A nanobody against the DRBM domain of ribonuclease 3

The binder, a nanobody, covers a patch where the target's C-terminal helix meets its first helix and a loop leading into a strand. The target is the double-stranded RNA-binding (DRBM) domain of Acinetobacter baylyi ribonuclease 3. All structures and outcomes here are predictions, with no experiment behind them.

Target: DPKSRLQEYLQARKKPLPVYEVVDIQGDAPNQHFKVVCLVEGLPRVMGEGSSRRFAEQTAAAEILKLLEQ

Starting nanobody: QVQLVESGGGLVQPGGSLRLSCAASGFSISTAIMGWYRQAPGKQRELVARFANIGYTKYADSVKGRFTISGDNAKNTVYLQMNSLKPEDTAVYYCNAIYNGDYYSGRPQYYWGQGTQVTVSS

Folding the sequences together gives this model.
């Protein structure tokens, strides 16, 4: 679970938790598309997208974790 | 406009030390993942070290224990302290920033400096 992994990573370093903001929603239910920004103090902003807010947030968290693992 | 300017390269004998500096402008290093990469003639550019203000650091295995990356937010500058230098460390060293300047779209972009030459030779 990328959101949980990112949270644990930041907590281990005693840093503020991520903030997720919905910045765009396109379409109408049930065919919506969400864009979410993941904001972490000390890291670059990353956007995630998906069919739900939760999925977009997971995508954004996964992208940040990928940057950290490289 | 994002700019990265490296300095501190030069010629040094094996076993010597150098300190590279990367002065950043157009963004705060506290909002980026900063790094040093190097490229020797005929080889691909490779990661040397990465740093972020969350306490994240990563080093290539070949430099662990010899090189240290650090940042100074007040000077908006990243450093690479290079100790116990070996001939195989000879390369052009590039400062790198992973930074996203567009709040509503995209993903972080890679920005590069022009590089500074490090030569380790007798």
């Amino acid at each position: 679970d990328p959101k949980s992994r990112l949270q644990e990573y930041l907590q281990a370093r005693k840093k503020p938790l991520p903030v997720y903001e919905v910045v765009d929603i396109q379409g109408d239910a049930p065919n919506q598309h969400f864009k979410v920004v993941c904001l972490v103090e000390g890291l670059p902003r990353v956007m995630g997208e998906g069919s739900s807010r939760r999925f977009a947030e997971q995508t954004a968290a996964a992208e940040i974790l990928k940057l950290l693992e490289q | 406009q994002v700019q990265l300017v490296e300095s501190g390269g030069g010629l040094v004998q094996p076993g010597g030390s150098l300190r590279l500096s990367c002065a950043a402008s157009g963004f705060s290093i506290s909002t980026a993942i900063m790094g040093w990469y190097r490229q020797a003639p005929g080889k691909q550019r490779e990661l040397v070290a990465r740093f972020a203000n969350i306490g994240y650091t990563k080093y290539a295995d070949s430099v662990k224990g010899r090189f240290t990356i650090s940042g100074d937010n007040a000077k908006n500058t990243v450093y690479l302290q290079m100790n116990s230098l070996k001939p195989e460390d000879t390369a052009v060293y590039y400062c790198n920033a992973i930074y996203n300047g567009d709040y509503y779209s995209g993903r972080p972009q890679y920005y590069w400096g022009q590089g500074t030459q490090v030569t380790v030779s007798s």

Numbering runs sequentially along each chain, not by an antibody scheme. At the start, the binder's I33 in CDR1 rests on target L43, P44 and L67. CDR2 reaches from target Y9 to the C-terminal Q70, and CDR3 lies along target P44 to V46. Each candidate makes its swaps in the best design so far.

1. The I54->F, S105->M candidate shows greatly reduced predicted binding. In CDR2, I54 packs against target Y9, G42 and L43, whereas F54 lies on target E41 and hydrogen-bonds through its backbone to target K15. The ring may be too bulky for the original site. In CDR3, M105 gives up serine's faint touch on target M47, and binder R50 also loses its bond to the target L67 backbone. The starting design stays.

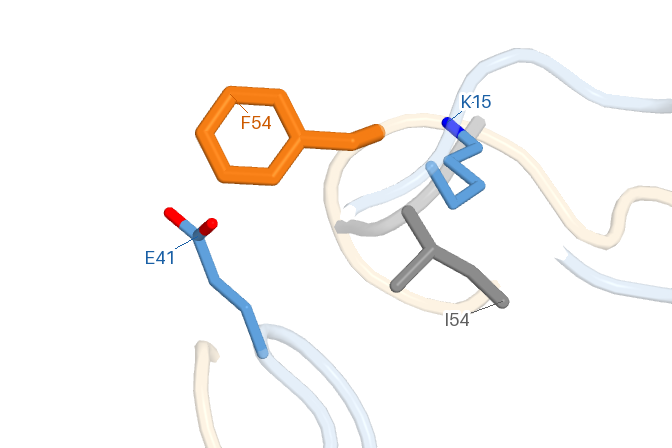
I54->F near target K15 and E41, with the old binder laid onto the new pose, the old side chain gray, the new one orange and target residues blue. The close-ups each come from a single predicted structure, whose polar contacts are dashed; the text goes by what most predictions agree on, which may be fewer bonds.

2. For this binder, R50->I with Y99->F is predicted to help binding. In CDR2, arginine's hydrogen bonds to the backbone of target L67 and Q70 give way to isoleucine packing on Q70. F99 in CDR3 only grazes target P44, as the tyrosine does. Binder I33 gains target L68, framework Y37 bonds to target Q70, and Y56 reaches target Y9, although N100 stops packing on target R45. A compact nonpolar residue may let the helix end settle closer, but the swaps are not tested apart. Both carry forward.

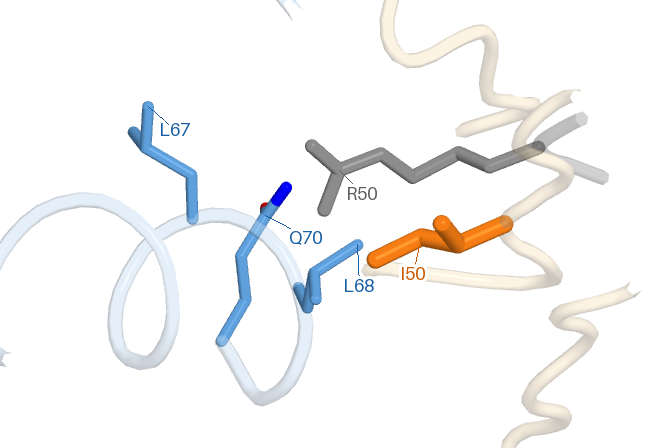
R50->I beside target L67, L68 and Q70.

3. The I54->V, Y56->W candidate will presumably bind far more weakly than the best design so far. The nanobody docks differently. Position 54 loses target L10, R13, G42 and L43, with no steady replacement. Y56 packs on target Y9 and L68 and bonds to the L68 backbone, but W56 lands on target V23, K35 and M47. Shrinking one CDR2 side chain while enlarging another apparently spoils the fit.

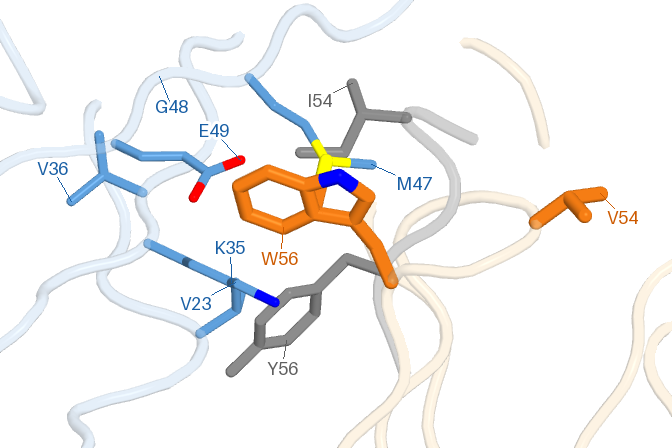
Y56->W and I54->V with target V23, K35, V36 and M47 to E49, the old binder laid onto the new pose.

4. Modelled on the target, the T31->N, N100->Y candidate looks a much weaker binder. CDR1 position 31 just skims the target loop either way. In CDR3, Y100 turns a light touch on target P44 and R45 into packing on R45 and V46, while binder P108 loses V46. The ring may be displacing a useful contact.

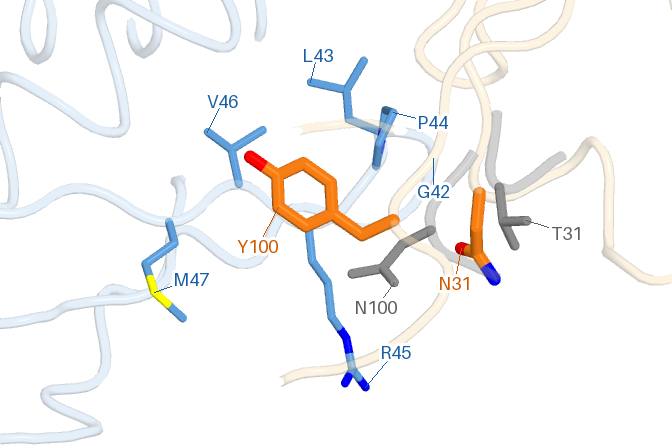
N100->Y and T31->N along target G42 to M47.

5. Applying Y56->K and P108->R yields a far looser predicted binder. No reliable pose emerges, so only the old contacts can guide us: Y56 on target Y9 and L68, and CDR3's P108 on target V46 and L67. Flexible, positively charged side chains are plausibly poor replacements for rings on these largely nonpolar surfaces.

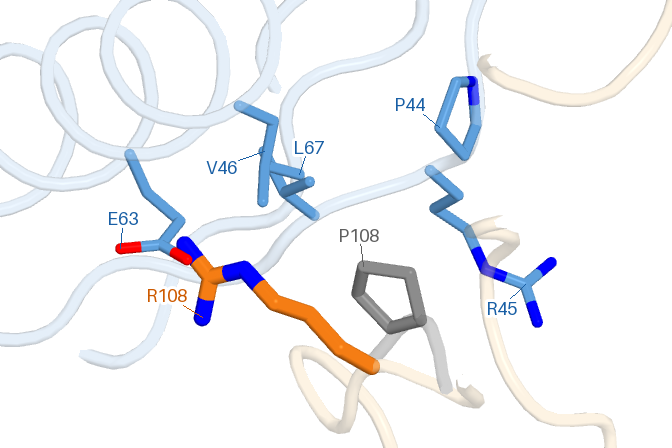
P108->R near target P44 to V46, E63 and L67, the variant laid onto the earlier pose.

6. The A32->N, I98->F candidate is one to drop, with much worse binding expected. The model cannot place it with confidence. In the best design so far, CDR1's A32 brushes target G42 and P44, and CDR3's I98 packs on target L67. Both swaps add bulk, perhaps where there is little room.

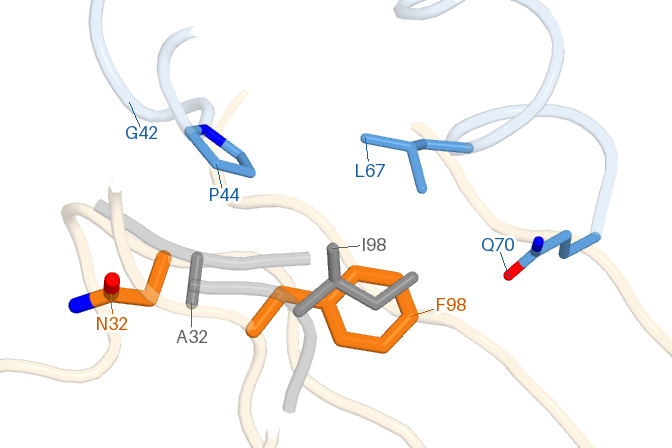
I98->F and A32->N with target G42, P44, L67 and Q70.

7. With T31->R and A32->I, predicted binding falls sharply. The docking is again uncertain. The original CDR1 residues lie only lightly against target G42 to P44, so lost contacts explain little. Larger side chains might crowd that loop or reshape CDR1.

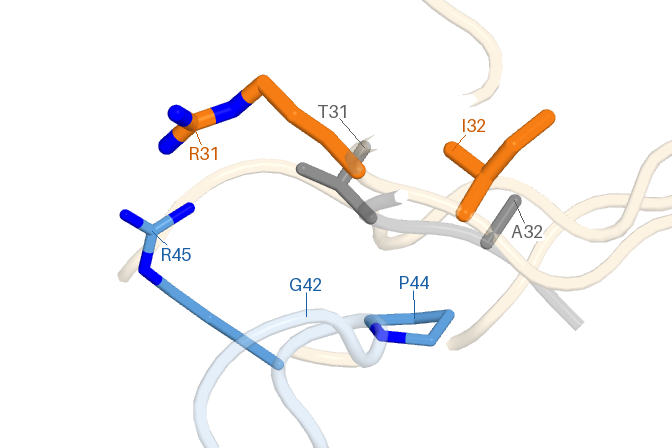
T31->R and A32->I near target G42, P44 and R45.

8. Together, T31->E and G106->N help binding in the model. In CDR3, N106 keeps glycine's backbone-to-backbone hydrogen bond with target M47 and adds packing on target V37, and binder N100 packs on target R45 again. E31 merely skims target G42 to P44. A better seat along the strand is the visible gain, though a contribution from glutamate's charge cannot be excluded. Both swaps join the best design so far.

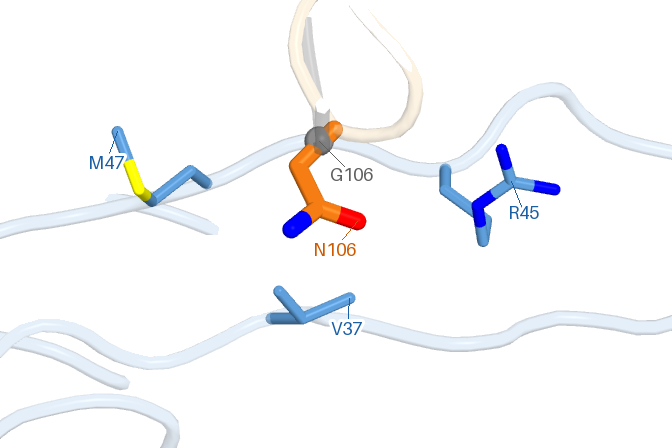
G106->N beside target V37, R45 and M47.

9. We should expect the Y56->T, S105->L candidate to bind much more weakly than the best design so far. It finds no dependable pose. Threonine is probably too short to bridge target Y9 and L68 as tyrosine does. S105 bonds to target R45 through its backbone, which leucine could in principle also do, so that swap's share is unclear.

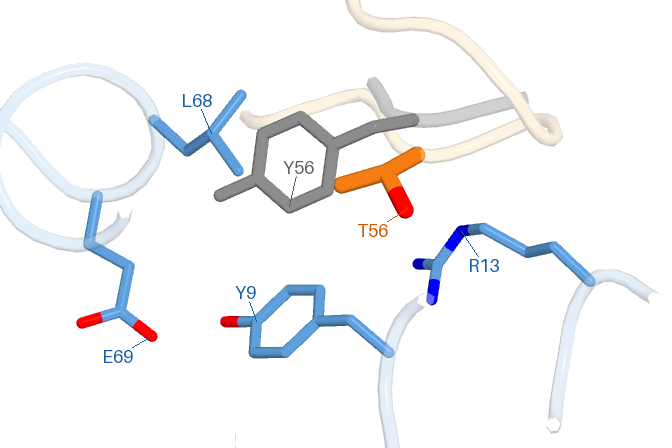
Y56->T with target Y9, R13, L68 and E69, the variant laid onto the earlier pose.

10. The I33->E, Y56->R candidate appears a far weaker binder in the modelled complex. Its placement is unresolved. I33 sits amid target L43, P44, L67 and L68, where burying a carboxylate should be costly. Arginine at 56 also removes the ring from target Y9 and L68, so either swap could be responsible.

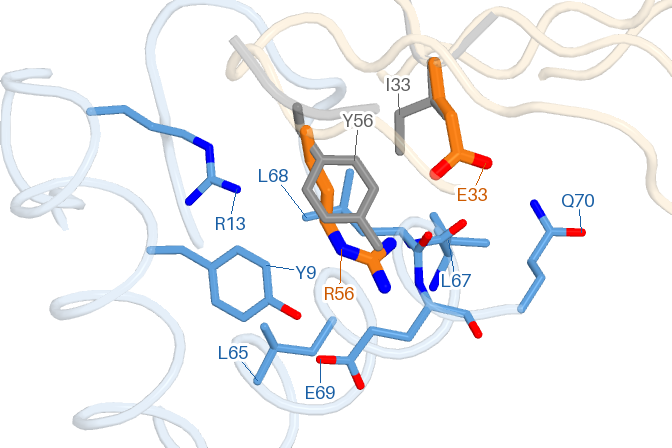
I33->E and Y56->R with target Y9, R13, L65 and L67 to Q70, the variant laid onto the earlier pose.

11. Swapping I50->T and K58->Y gives a much looser binder, by prediction. T50 loses the packing on target Q70 and hardly reaches L67 and L68. In CDR2, K58 bonds to the backbone of target E69 and Q70, but Y58 only grazes L68 and E69. Lysine's amine probably suits the exposed carbonyls at a helix end. Framework L47 picks up target Q70, evidently without compensating.

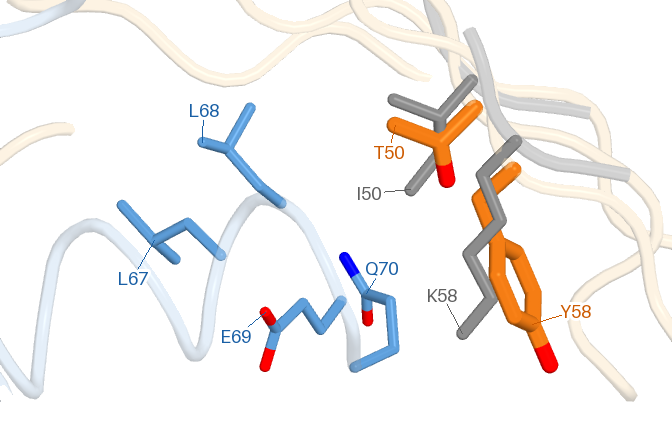
K58->Y and I50->T beside target L67 to Q70.

12. The Y56->I, Y110->R candidate is set aside, as its computed binding is far worse. I56 still packs on target Y9 and L68 but has no hydroxyl to bond to the L68 backbone. Nearby, binder I54 loses target L10 and gains a backbone bond to K15, while G55 loses its bond to target R13. In CDR3, R110 turns a faint contact into a hydrogen bond with target Q70. Nonpolar packing alone seems insufficient at 56.

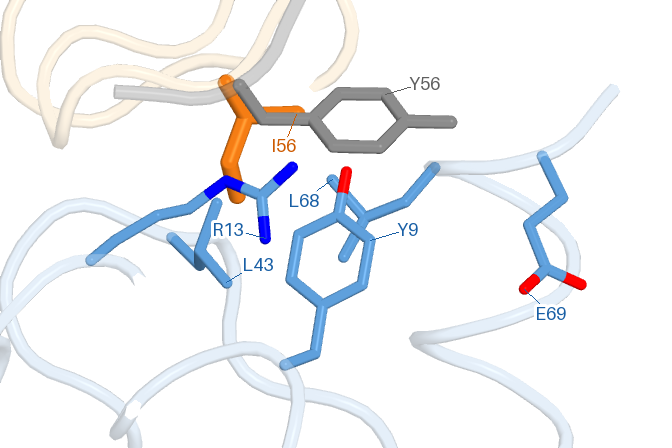
Y56->I with target Y9, R13, L43, L68 and E69.

13. The E31->G, N100->Y candidate shows a steep loss of predicted binding. Position 31 remains marginal. Y100 packs on target R45 and V46 but forfeits asparagine's bond to the R45 backbone. Binder N53 and Y103 gain contacts with target G42 and R45 respectively, yet I33 loses target L43, S105 its bond to R45, and N106 its hold on V37. As in candidate 4, the ring seems to unsettle its neighbours, though again position 31 changes too.

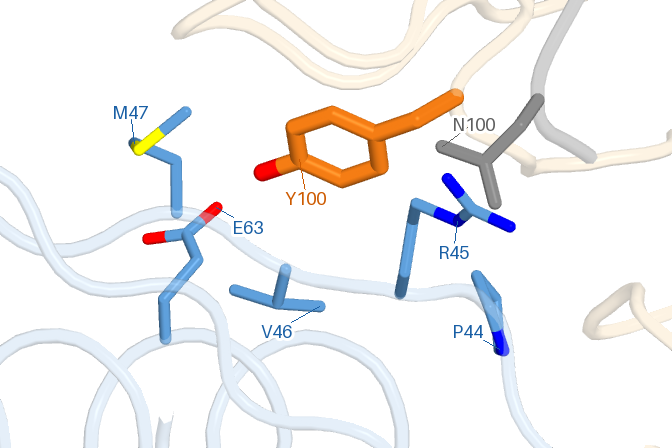
N100->Y with target P44 to M47 and E63.

14. In this binder, A52->M with Y56->H is expected to hinder binding severely. In CDR2, M52 packs on target L43 and L68, which alanine scarcely reaches. H56 hydrogen-bonds to target Y9 and R13 in place of tyrosine's packing and its bond to the L68 backbone. Meanwhile binder I33 loses target L68, I50 loses Q70, and I54 loses L10. The new contacts seem to come at the expense of the surrounding fit.

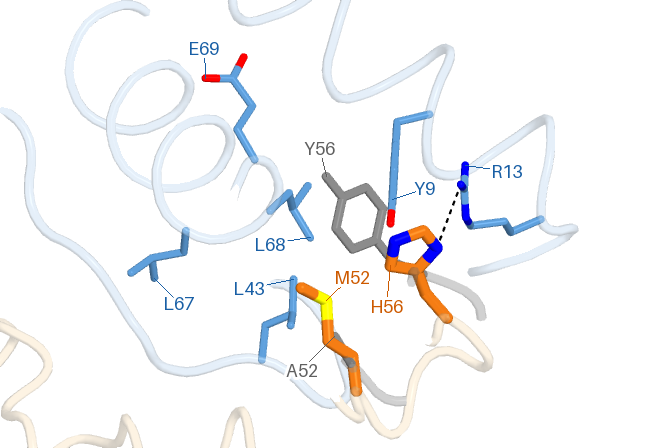
Y56->H and A52->M with target Y9, R13, L43 and L67 to E69.

15. The S30->R, P108->E candidate will presumably bind much less well than the best design so far. No trustworthy pose is found. S30 in CDR1 only brushes target G42, whereas P108 packs on target P44 and V46. As in candidate 5, a charge replaces proline, probably costing both nonpolar contact and loop rigidity.

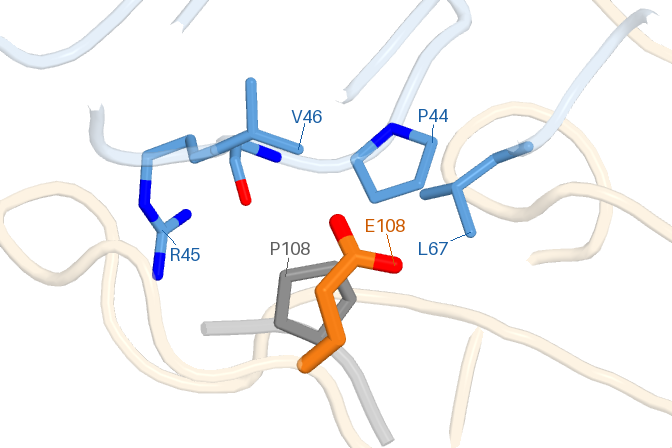
P108->E near target P44 to V46 and L67, the variant laid onto the earlier pose.

16. In the model, the I54->M, I98->V candidate looks a far weaker binder. It has no settled docking. I54 fits against target L10, G42 and L43, and I98 against target L67. Both replacements are still hydrophobic, which suggests that shape matters at one or both sites.

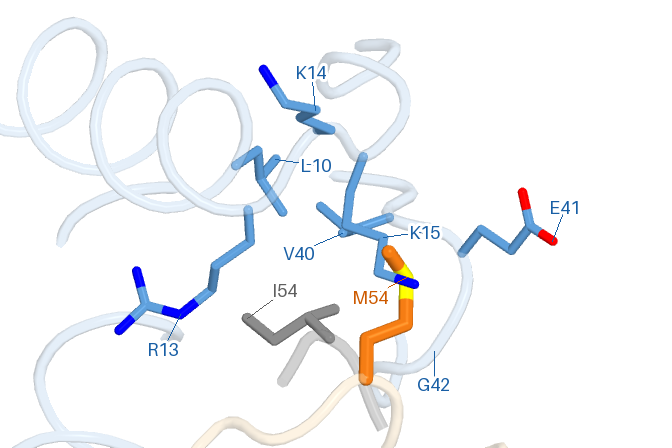
I54->M with target L10, R13 to K15 and V40 to G42, the variant laid onto the earlier pose.

17. Applied together, A32->S and N53->Q yield a looser predicted binder. Position 32 still just touches target G42 and P44, and position 53 in CDR2 just touches target K15 and G42. The contacts do not explain the loss, which is smaller than the earlier ones.

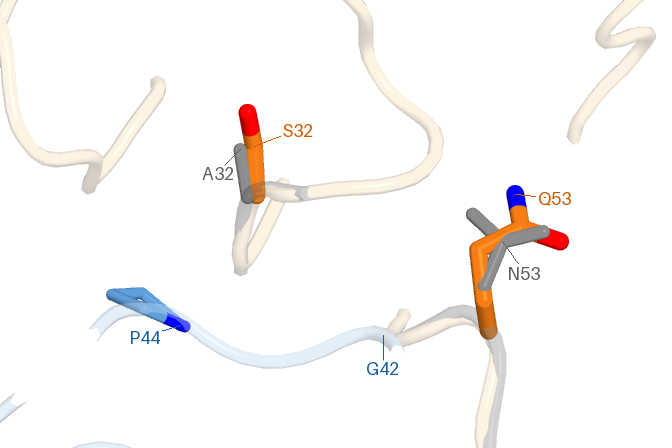
N53->Q and A32->S near target G42 and P44.

18. The I50->N, N100->R candidate is dropped, with much poorer binding predicted. Its pose cannot be assigned confidently. The swaps remove the isoleucine that packs on target Q70 and the asparagine that bonds to the target R45 backbone. Arginine next to R45 could also be repelled.

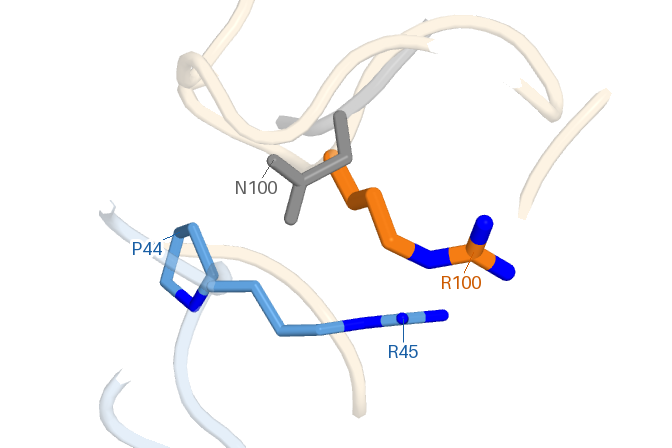
N100->R beside target P44 and R45.

The best design overall is candidate 8, carrying T31->E, R50->I, Y99->F and G106->N. Its modelled interface is confident, and it is predicted to bind better than the start.

Final nanobody: QVQLVESGGGLVQPGGSLRLSCAASGFSISEAIMGWYRQAPGKQRELVAIFANIGYTKYADSVKGRFTISGDNAKNTVYLQMNSLKPEDTAVYYCNAIFNGDYYSNRPQYYWGQGTQVTVSS

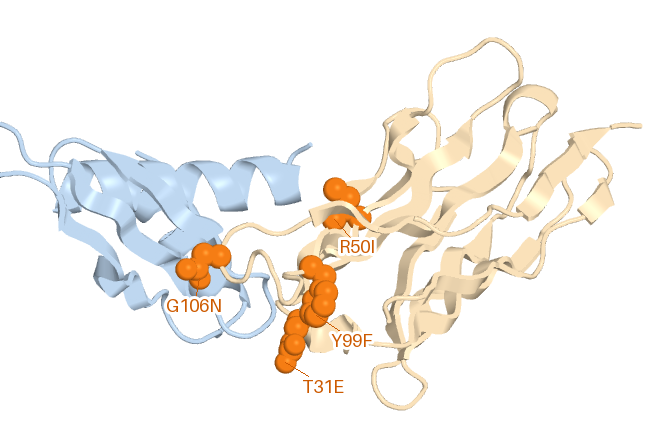
The whole final complex, with the target pale blue, the binder pale orange and side chains that differ from the start as orange spheres.

Because the swaps come in pairs, preferences at single positions are inferences. The predictions favor a closely fitted nonpolar centre: binder I33 on target L43, P44, L67 and L68, I54 on target L10, G42 and L43, I98 on target L67, and P108 on target P44 and V46. At binder 56 they favor tyrosine, whose ring spans target Y9 and L68 while its hydroxyl bonds to the L68 backbone.

At the target's C-terminus, the models prefer binder I50 for packing on Q70, with Y37 and K58 supplying hydrogen bonds. Along target R45 to M47, they prefer modest polar residues that use backbone hydrogen bonds: binder N100, S105 and N106, which also reaches target V37.

The predictions argue against charges at binder 33, 56 or 108, large residues at 32 or 100, and polar replacements for I50. Even hydrophobic substitutes for I54 and I98 fare poorly in the pairs tried, and a new contact is seldom favored when it displaces established ones.